The target was a ferredoxin from Pseudomonadota, with the sequence: MIEDLPVVFKYHVFTCFQQRPPGHPRGSCMGAGAKPLWDRLQAKLNAQPNPDVSVTATGCLGFCRAGPLMVVYPEGVWYTPRTEADIDEILQSHFAEGKPVERLIIVPQP

The starting design was a helical minibinder of 90 residues: GGFSEMDYEDFAALSNDELREMMEEALEEARDLVERAMNGEVSEDEVYRYMDAGHALAVQYQIRFGREEAREAITQLFNMIHYAKAVVNQ

This is the structural model for those sequences.
Amino acid sequence: MIEDLPVVFKYHVFTCFQQRPPGHPRGSCMGAGAKPLWDRLQAKLNAQPNPDVSVTATGCLGFCRAGPLMVVYPEGVWYTPRTEADIDEILQSHFAEGKPVERLIIVPQP
Amino acid sequence: GGFSEMDYEDFAALSNDELREMMEEALEEARDLVERAMNGEVSEDEVYRYMDAGHALAVQYQIRFGREEAREAITQLFNMIHYAKAVVNQ
Repeated sequence: MIEDLPVVFKYHVFTCFQQRPPGHPRGSCMGAGAKPLWDRLQAKLNAQPNPDVSVTATGCLGFCRAGPLMVVYPEGVWYTPRTEADIDEILQSHFAEGKPVERLIIVPQP
Repeated sequence: GGFSEMDYEDFAALSNDELREMMEEALEEARDLVERAMNGEVSEDEVYRYMDAGHALAVQYQIRFGREEAREAITQLFNMIHYAKAVVNQ
């Protein structure tokens, strides 16, 4: 029965809102400038809704030194967008057209 | 319900065998969440606890076992939790 459930969202997007003091050894996504990027993401989705995408704000994903971090499940794609244009490209290429933006992908390491 | 009360540090402390067992338990707990949501027995707050714990578990599971091995389990987990969310919000 569980295997018969409809797919509710195609892309489960998690955006890191972790904040730490400046200079903290683990860094933070908010300290790396994440907030304007997540604001852009939300503004674009508000203006052009995509029913395949769910966005959830999260705390630390374990890799904030590489931040800003976004993770897309179930694919397991980790992005580190730096600019609003990066957000726009992810929305169009990945979430609208199904083509991950490879230049923005990082591989988390243990 | 054990996994829905755990956080990133709890999952990070598990051995590989324990983490595999935890994912199996999480899938069963998410299945139960769906059934209870369909019976009107689940609050939006409980769904959010499952969402928070689910993403923390998925992150650790993917790091330990890789994207390909983790994909099926993570897909099932989030499909169930989001389905429960949709039911609760009807």

The site centered on target strands bearing H12, F14, T58, Y73 and W78, bordered by target loops carrying L5 to F9, L61, F63, P74 and E75. Binder helices 3 and 4 covered most of this largely nonpolar surface. All structures here were computed, and the outcomes are predictions drawn from them, not measurements. Below, residues belong to the binder unless marked as the target's, and the baseline is the best design at each step.

The E5D mutant was predicted to bind about as tightly as the baseline and was not kept. Neither acidic side chain made steady contact with the target from this loop, although Y8 gained a hydrogen bond to target R26.

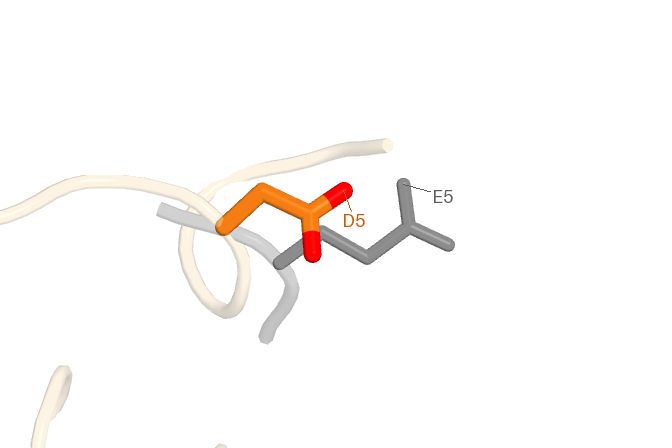
E5D, with no target residue near enough to draw; close-ups show old side chains in gray, new ones in orange and target residues in blue. Only one of the repeated predictions is pictured each time, with dashes for its possible hydrogen bonds; the text follows the consensus of the predictions, so the two can differ.

The binder with D52Q was predicted to outbind the baseline. In helix 3, the aspartate had no steady partner, whereas glutamine hydrogen-bonded to the backbone of target A57 and packed against target T58. The longer, neutral amide probably reached a strand that the carboxylate could not use. D52Q was carried forward.

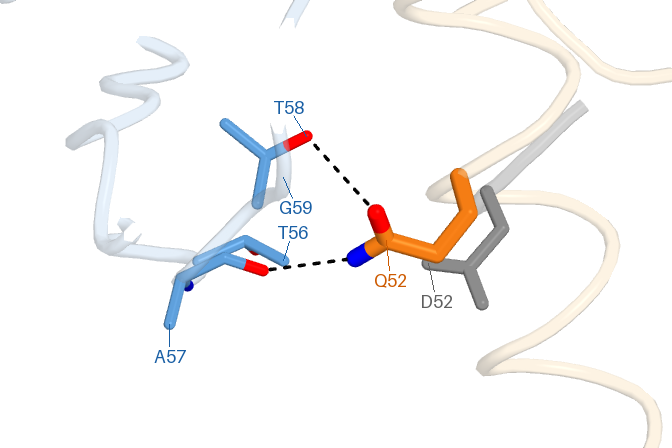
D52Q beside target T56, A57, T58 and G59.

R31Y+I63M made for an essentially unchanged binder in the prediction. In helix 2, Y31 kept the contact with target I2 and added packing and a backbone hydrogen bond at target M1. In helix 3, M63 reached target P110 as well as target F63. These peripheral additions brought no evident benefit, and the baseline stood.

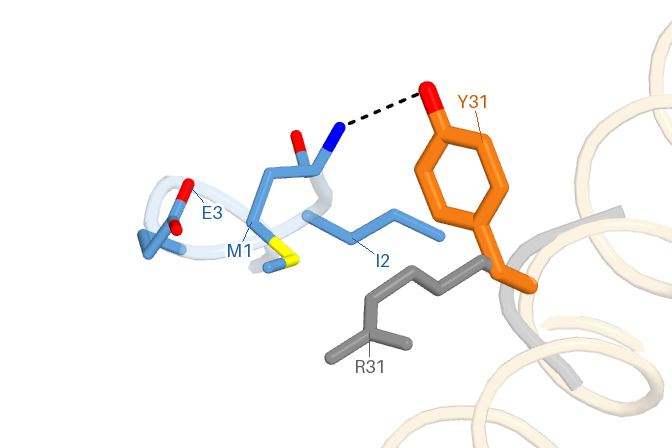
R31Y beside target M1, I2 and E3.

For R31H+V59F, the computed result was a loss relative to the baseline. H31 still touched target I2. In helix 3, F59 extended the valine's contact with target W78 to target F63 and P108, but Q62 lost target G76 and I63 lost target F63. The ring may have crowded its neighbors, though its effect was not isolated.

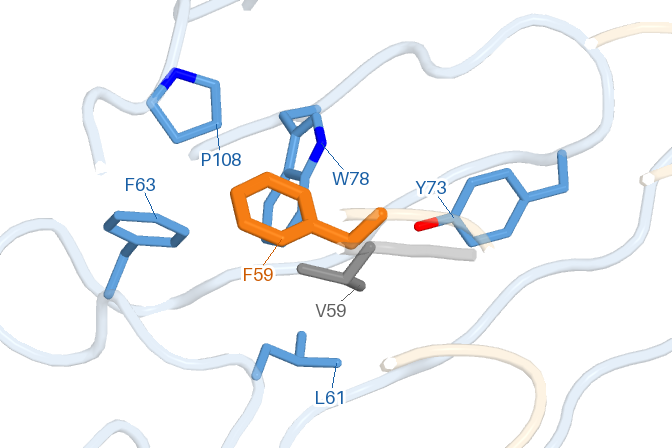
V59F among target L61, F63, Y73, W78 and P108.

The R67H+N79Y mutant showed reduced predicted binding. In helix 4, R67 had hydrogen-bonded to the backbone of target E75, and N79 had grazed target L5 to V8. The mutant could not be placed reliably on the target, so contacts offered no explanation.

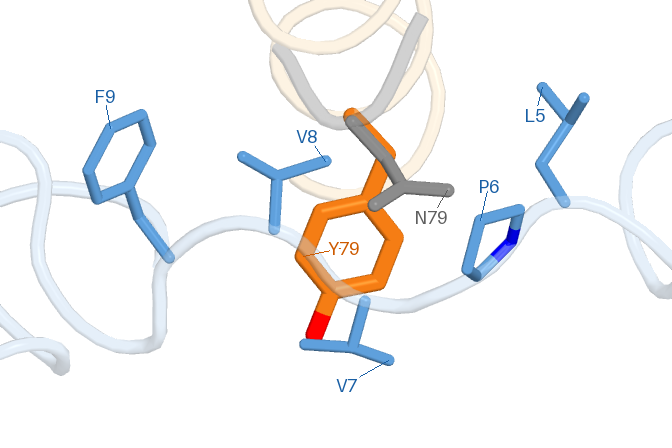
N79Y beside target L5 to F9.

With E35M+V59L, the modeled binder was likely looser than the baseline. Position 35 in helix 2 stayed out of steady contact. L59 retained target W78 and added target F63, which I63 again lost, while H55 left target T58. Both larger replacements for V59 thus coincided with displaced neighbors, suggesting limited room.

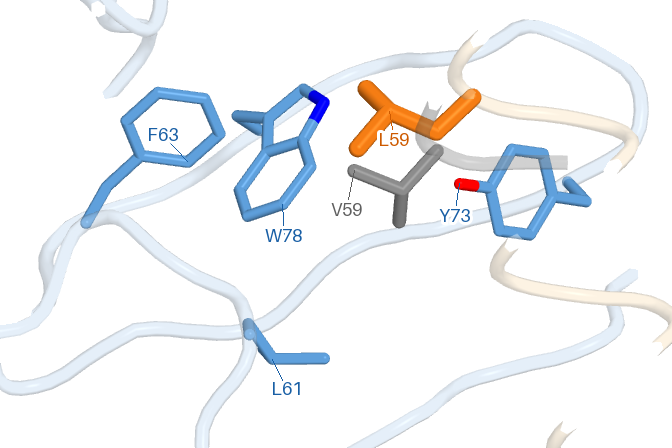
V59L among target L61, F63, Y73 and W78.

The binder with Q60A+T75R was predicted to outbind the baseline by a wide margin, and replaced it. In helix 4, R75 lay against target P74, which threonine had only brushed, plausibly using the long nonpolar stem of arginine. Position 60 in helix 3 had no steady contact before or after, and Y8 shifted from target C60 to target F63. These modest changes did not fully explain the gain, and neither mutation could be credited alone.

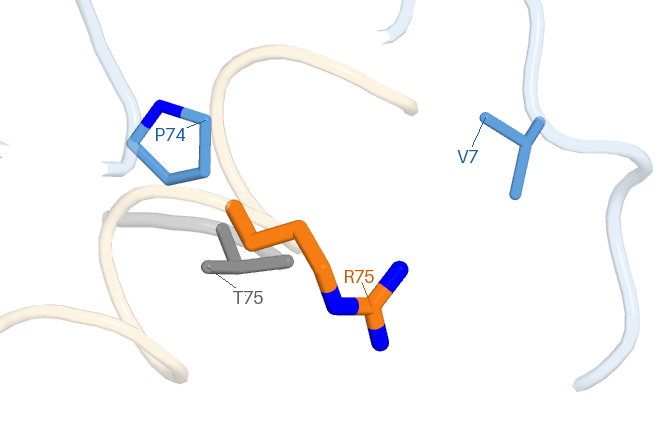
T75R beside target V7 and P74.

R71Y+I74V+A86L made for a better predicted binder. All three lay in helix 4. Y71 kept the arginine's contacts with target P74 and E75, and the smaller V74 stayed against target Y73 and P74. L86 reached target V8 and F9, a hydrophobic patch that alanine had not engaged. The H55 backbone also gained a hydrogen bond to target Y73, and Q62 moved from target G76 to target Y73 and P74. Added burial and a closer fit may both have helped, and all three mutations were retained.

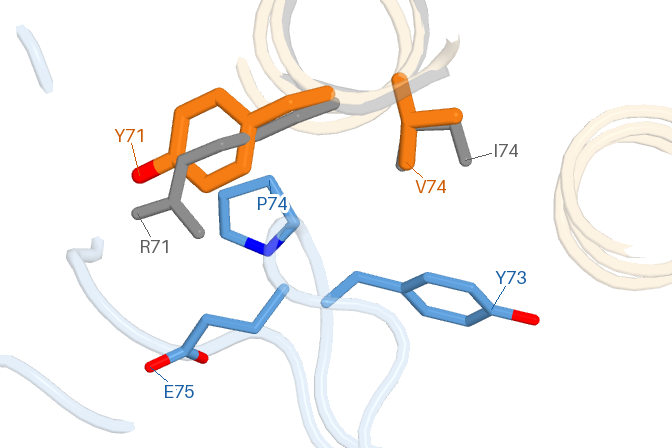
R71Y+I74V beside target Y73, P74 and E75.

For G1S, the computed result was parity with the baseline. The first residue formed no lasting target contact in either form, and glycine was kept.

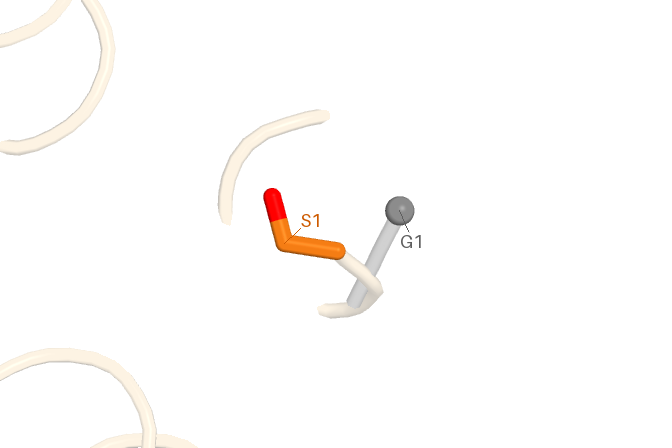
G1S, with no target residue close enough to show.

The A56V mutant showed weaker predicted binding. In helix 3, alanine had lightly touched target L61. Valine made no steady contact, and packing was lost between Y8 and target F63, H55 and target V71, and V59 and target L61. Its branched side chain may have disturbed the seating of the helix.

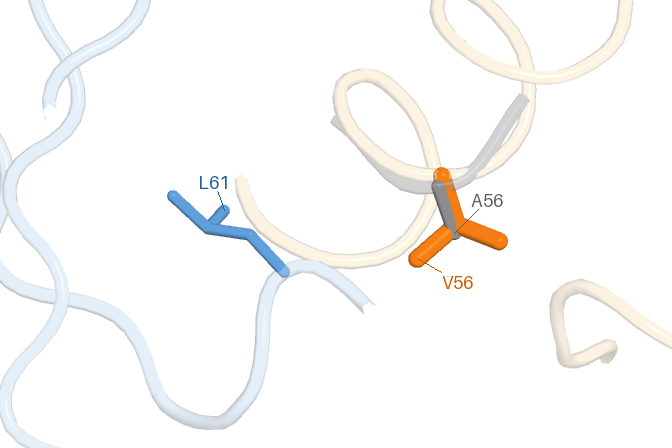
A56V beside target L61.

With Y8R+R67D, the binder was predicted to be far looser than the baseline. In helix 1, R8 still met target F63 and added packing and a backbone hydrogen bond at target L61. D67, however, lost the arginine's contact with target G76, and V59 lost target L61 and F63. A carboxylate near target E75 may have been unfavorable, but removing the tyrosine ring could also have mattered.

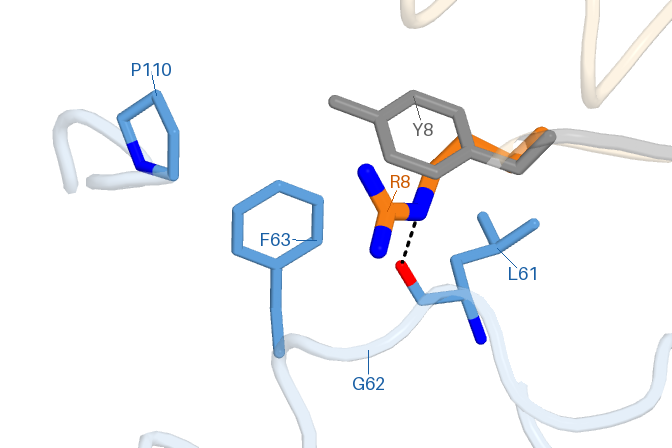
Y8R among target L61, G62, F63 and P110.

The binder with R67Q+Y71Q+R75P was expected to underperform the baseline badly. Q67 traded target G76 for packing and a backbone hydrogen bond at target E75, while Q71 only skimmed the residues that tyrosine had covered. P75 still touched target P74, but proline lacks a backbone NH and may have distorted helix 4. H55 also lost its hydrogen bonds to target Y73.

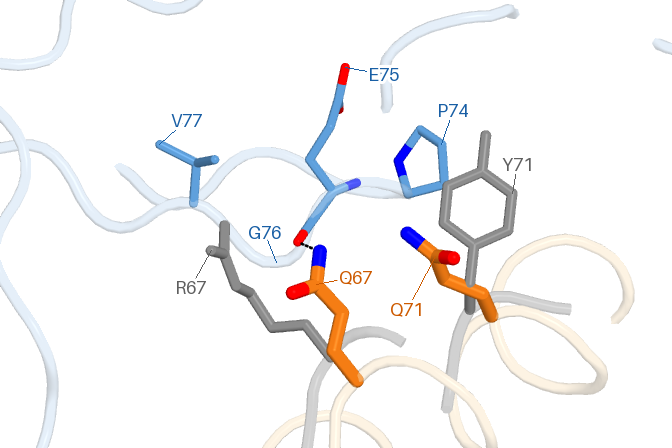
R67Q+Y71Q beside target P74, E75, G76 and V77.

M51H made for a worse binder in the model. From helix 3, histidine packed against target F14 and T56, which methionine had scarcely reached, but the bond from the H55 backbone to target Y73 disappeared. The rigid, polar ring perhaps gained local contact at the expense of the central fit.

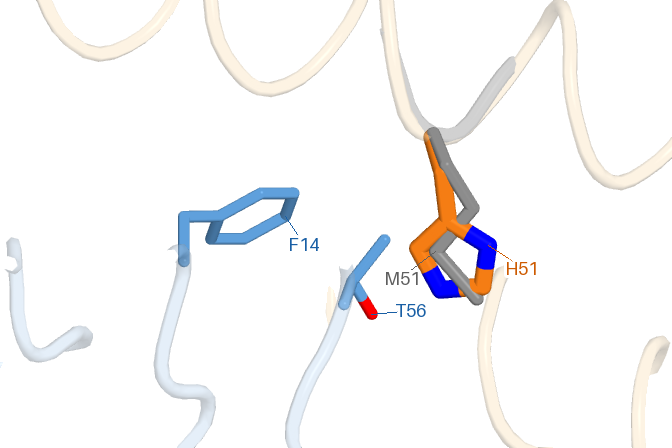
M51H beside target F14 and T56.

For F78L, the computed result was a large loss. From helix 4, leucine touched target H12, F14 and Y73, just as phenylalanine had, yet H55 lost target V71 and its hydrogen bonds to target Y73. This single mutation suggested that the target's aromatic cluster needed a broad, flat ring, and that hydrophobicity alone was insufficient.

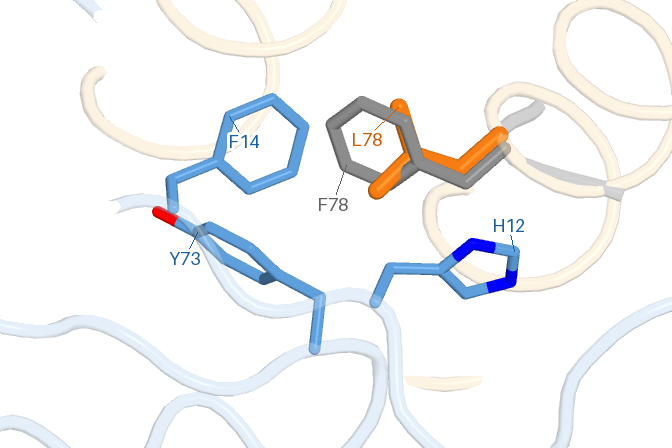
F78L among target H12, F14 and Y73.

The F78I+L86F mutant showed greatly reduced predicted binding. I78 no longer reached target F14, and Q62 lost target Y73 and P74, whereas F86 preserved the contacts with target V8 and F9. Given F78L, removal of the ring at 78 was the likelier cause, although F86 was not tested alone.

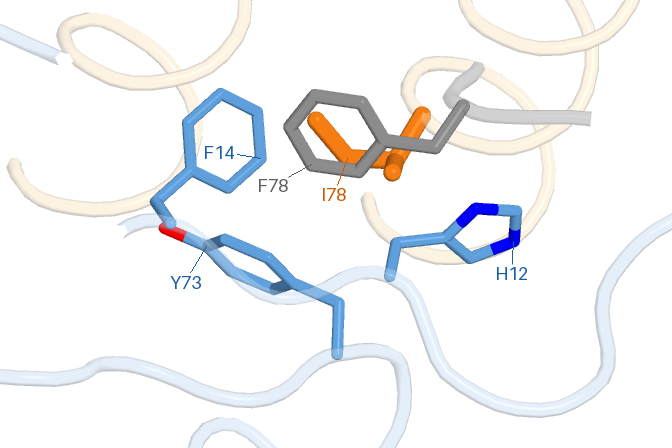
F78I among target H12, F14 and Y73.

With M51L+Q52M+N79E, the modeled binder was likely looser than the baseline. L51 packed against target F14 and T56, and M52 against target F14 and T58. However, the hydrogen bonds from Q52 to target A57 and T58 vanished, as did those from N79 to the backbone of target P6 and V8. Neither methionine nor charged glutamate can replace an amide as a donor, and the extra packing apparently did not compensate.

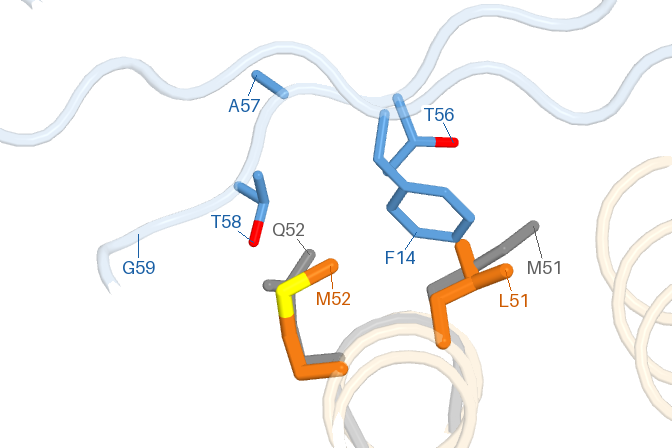
M51L+Q52M beside target F14, T56, A57 and T58.

The binder with F3M+H82S was predicted to match the baseline, which was retained. Loop position 3 stayed off the interface. In helix 4, S82 kept the contact with target F9 and a hydrogen bond to target H12, but gave up packing on that histidine and a bond to target S54. A small polar residue seemed sufficient here.

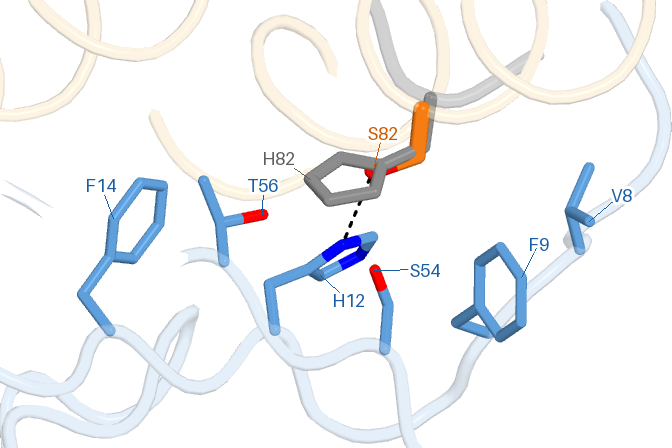
H82S near target F9, H12, F14 and S54.

Q76L left predicted binding about the same and was not adopted. Leucine lost the glutamine's contact from helix 4 to target I2, suggesting that this edge contact contributed little.

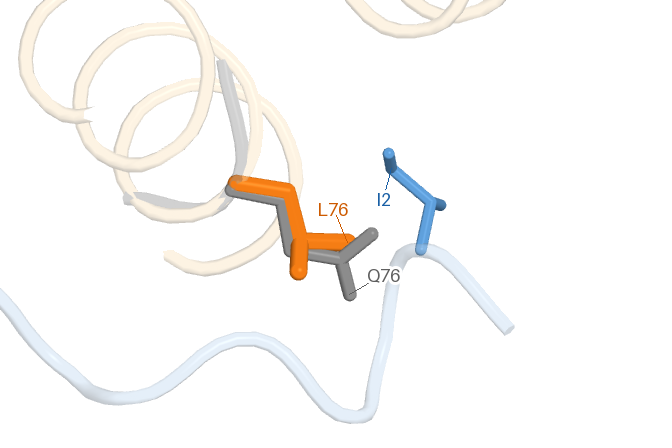
Q76L beside target I2.

The best design carried D52Q+Q60A+R71Y+I74V+T75R+A86L. Its interface was modeled with confidence, and it was predicted to bind far better than the starting design.

Its sequence was: GGFSEMDYEDFAALSNDELREMMEEALEEARDLVERAMNGEVSEDEVYRYMQAGHALAVAYQIRFGREEAYEAVRQLFNMIHYAKLVVNQ

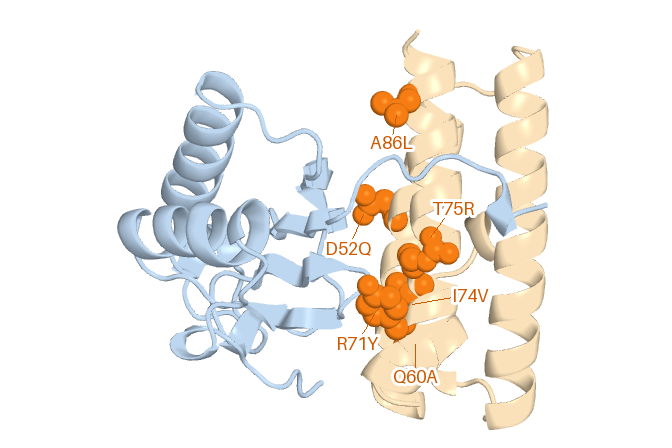
The final complex, with the target in pale blue, the binder in pale orange and the mutated side chains as orange spheres.

For this target, the predictions favored an aromatic center: F78 against target H12, F14 and Y73, with H55 hydrogen-bonded to that same tyrosine. Around it they favored amides that bonded to the target backbone, Q52 most clearly and probably N79, and compact side chains at 56 and probably 59, near target L61, F63 and W78. Y71, V74 and R75 around target P74, L86 on target V8 and F9, and the noncontacting A60 were favored as parts of combinations. Positions 1, 3, 5, 76 and 82 tolerated the replacements tried.

The predictions disfavored aliphatic residues at 78, valine at 56 and histidine at 51, along with combinations that enlarged 59, replaced R67 or put proline into helix 4. New contacts were no guarantee of better predicted binding, especially when they displaced existing ones.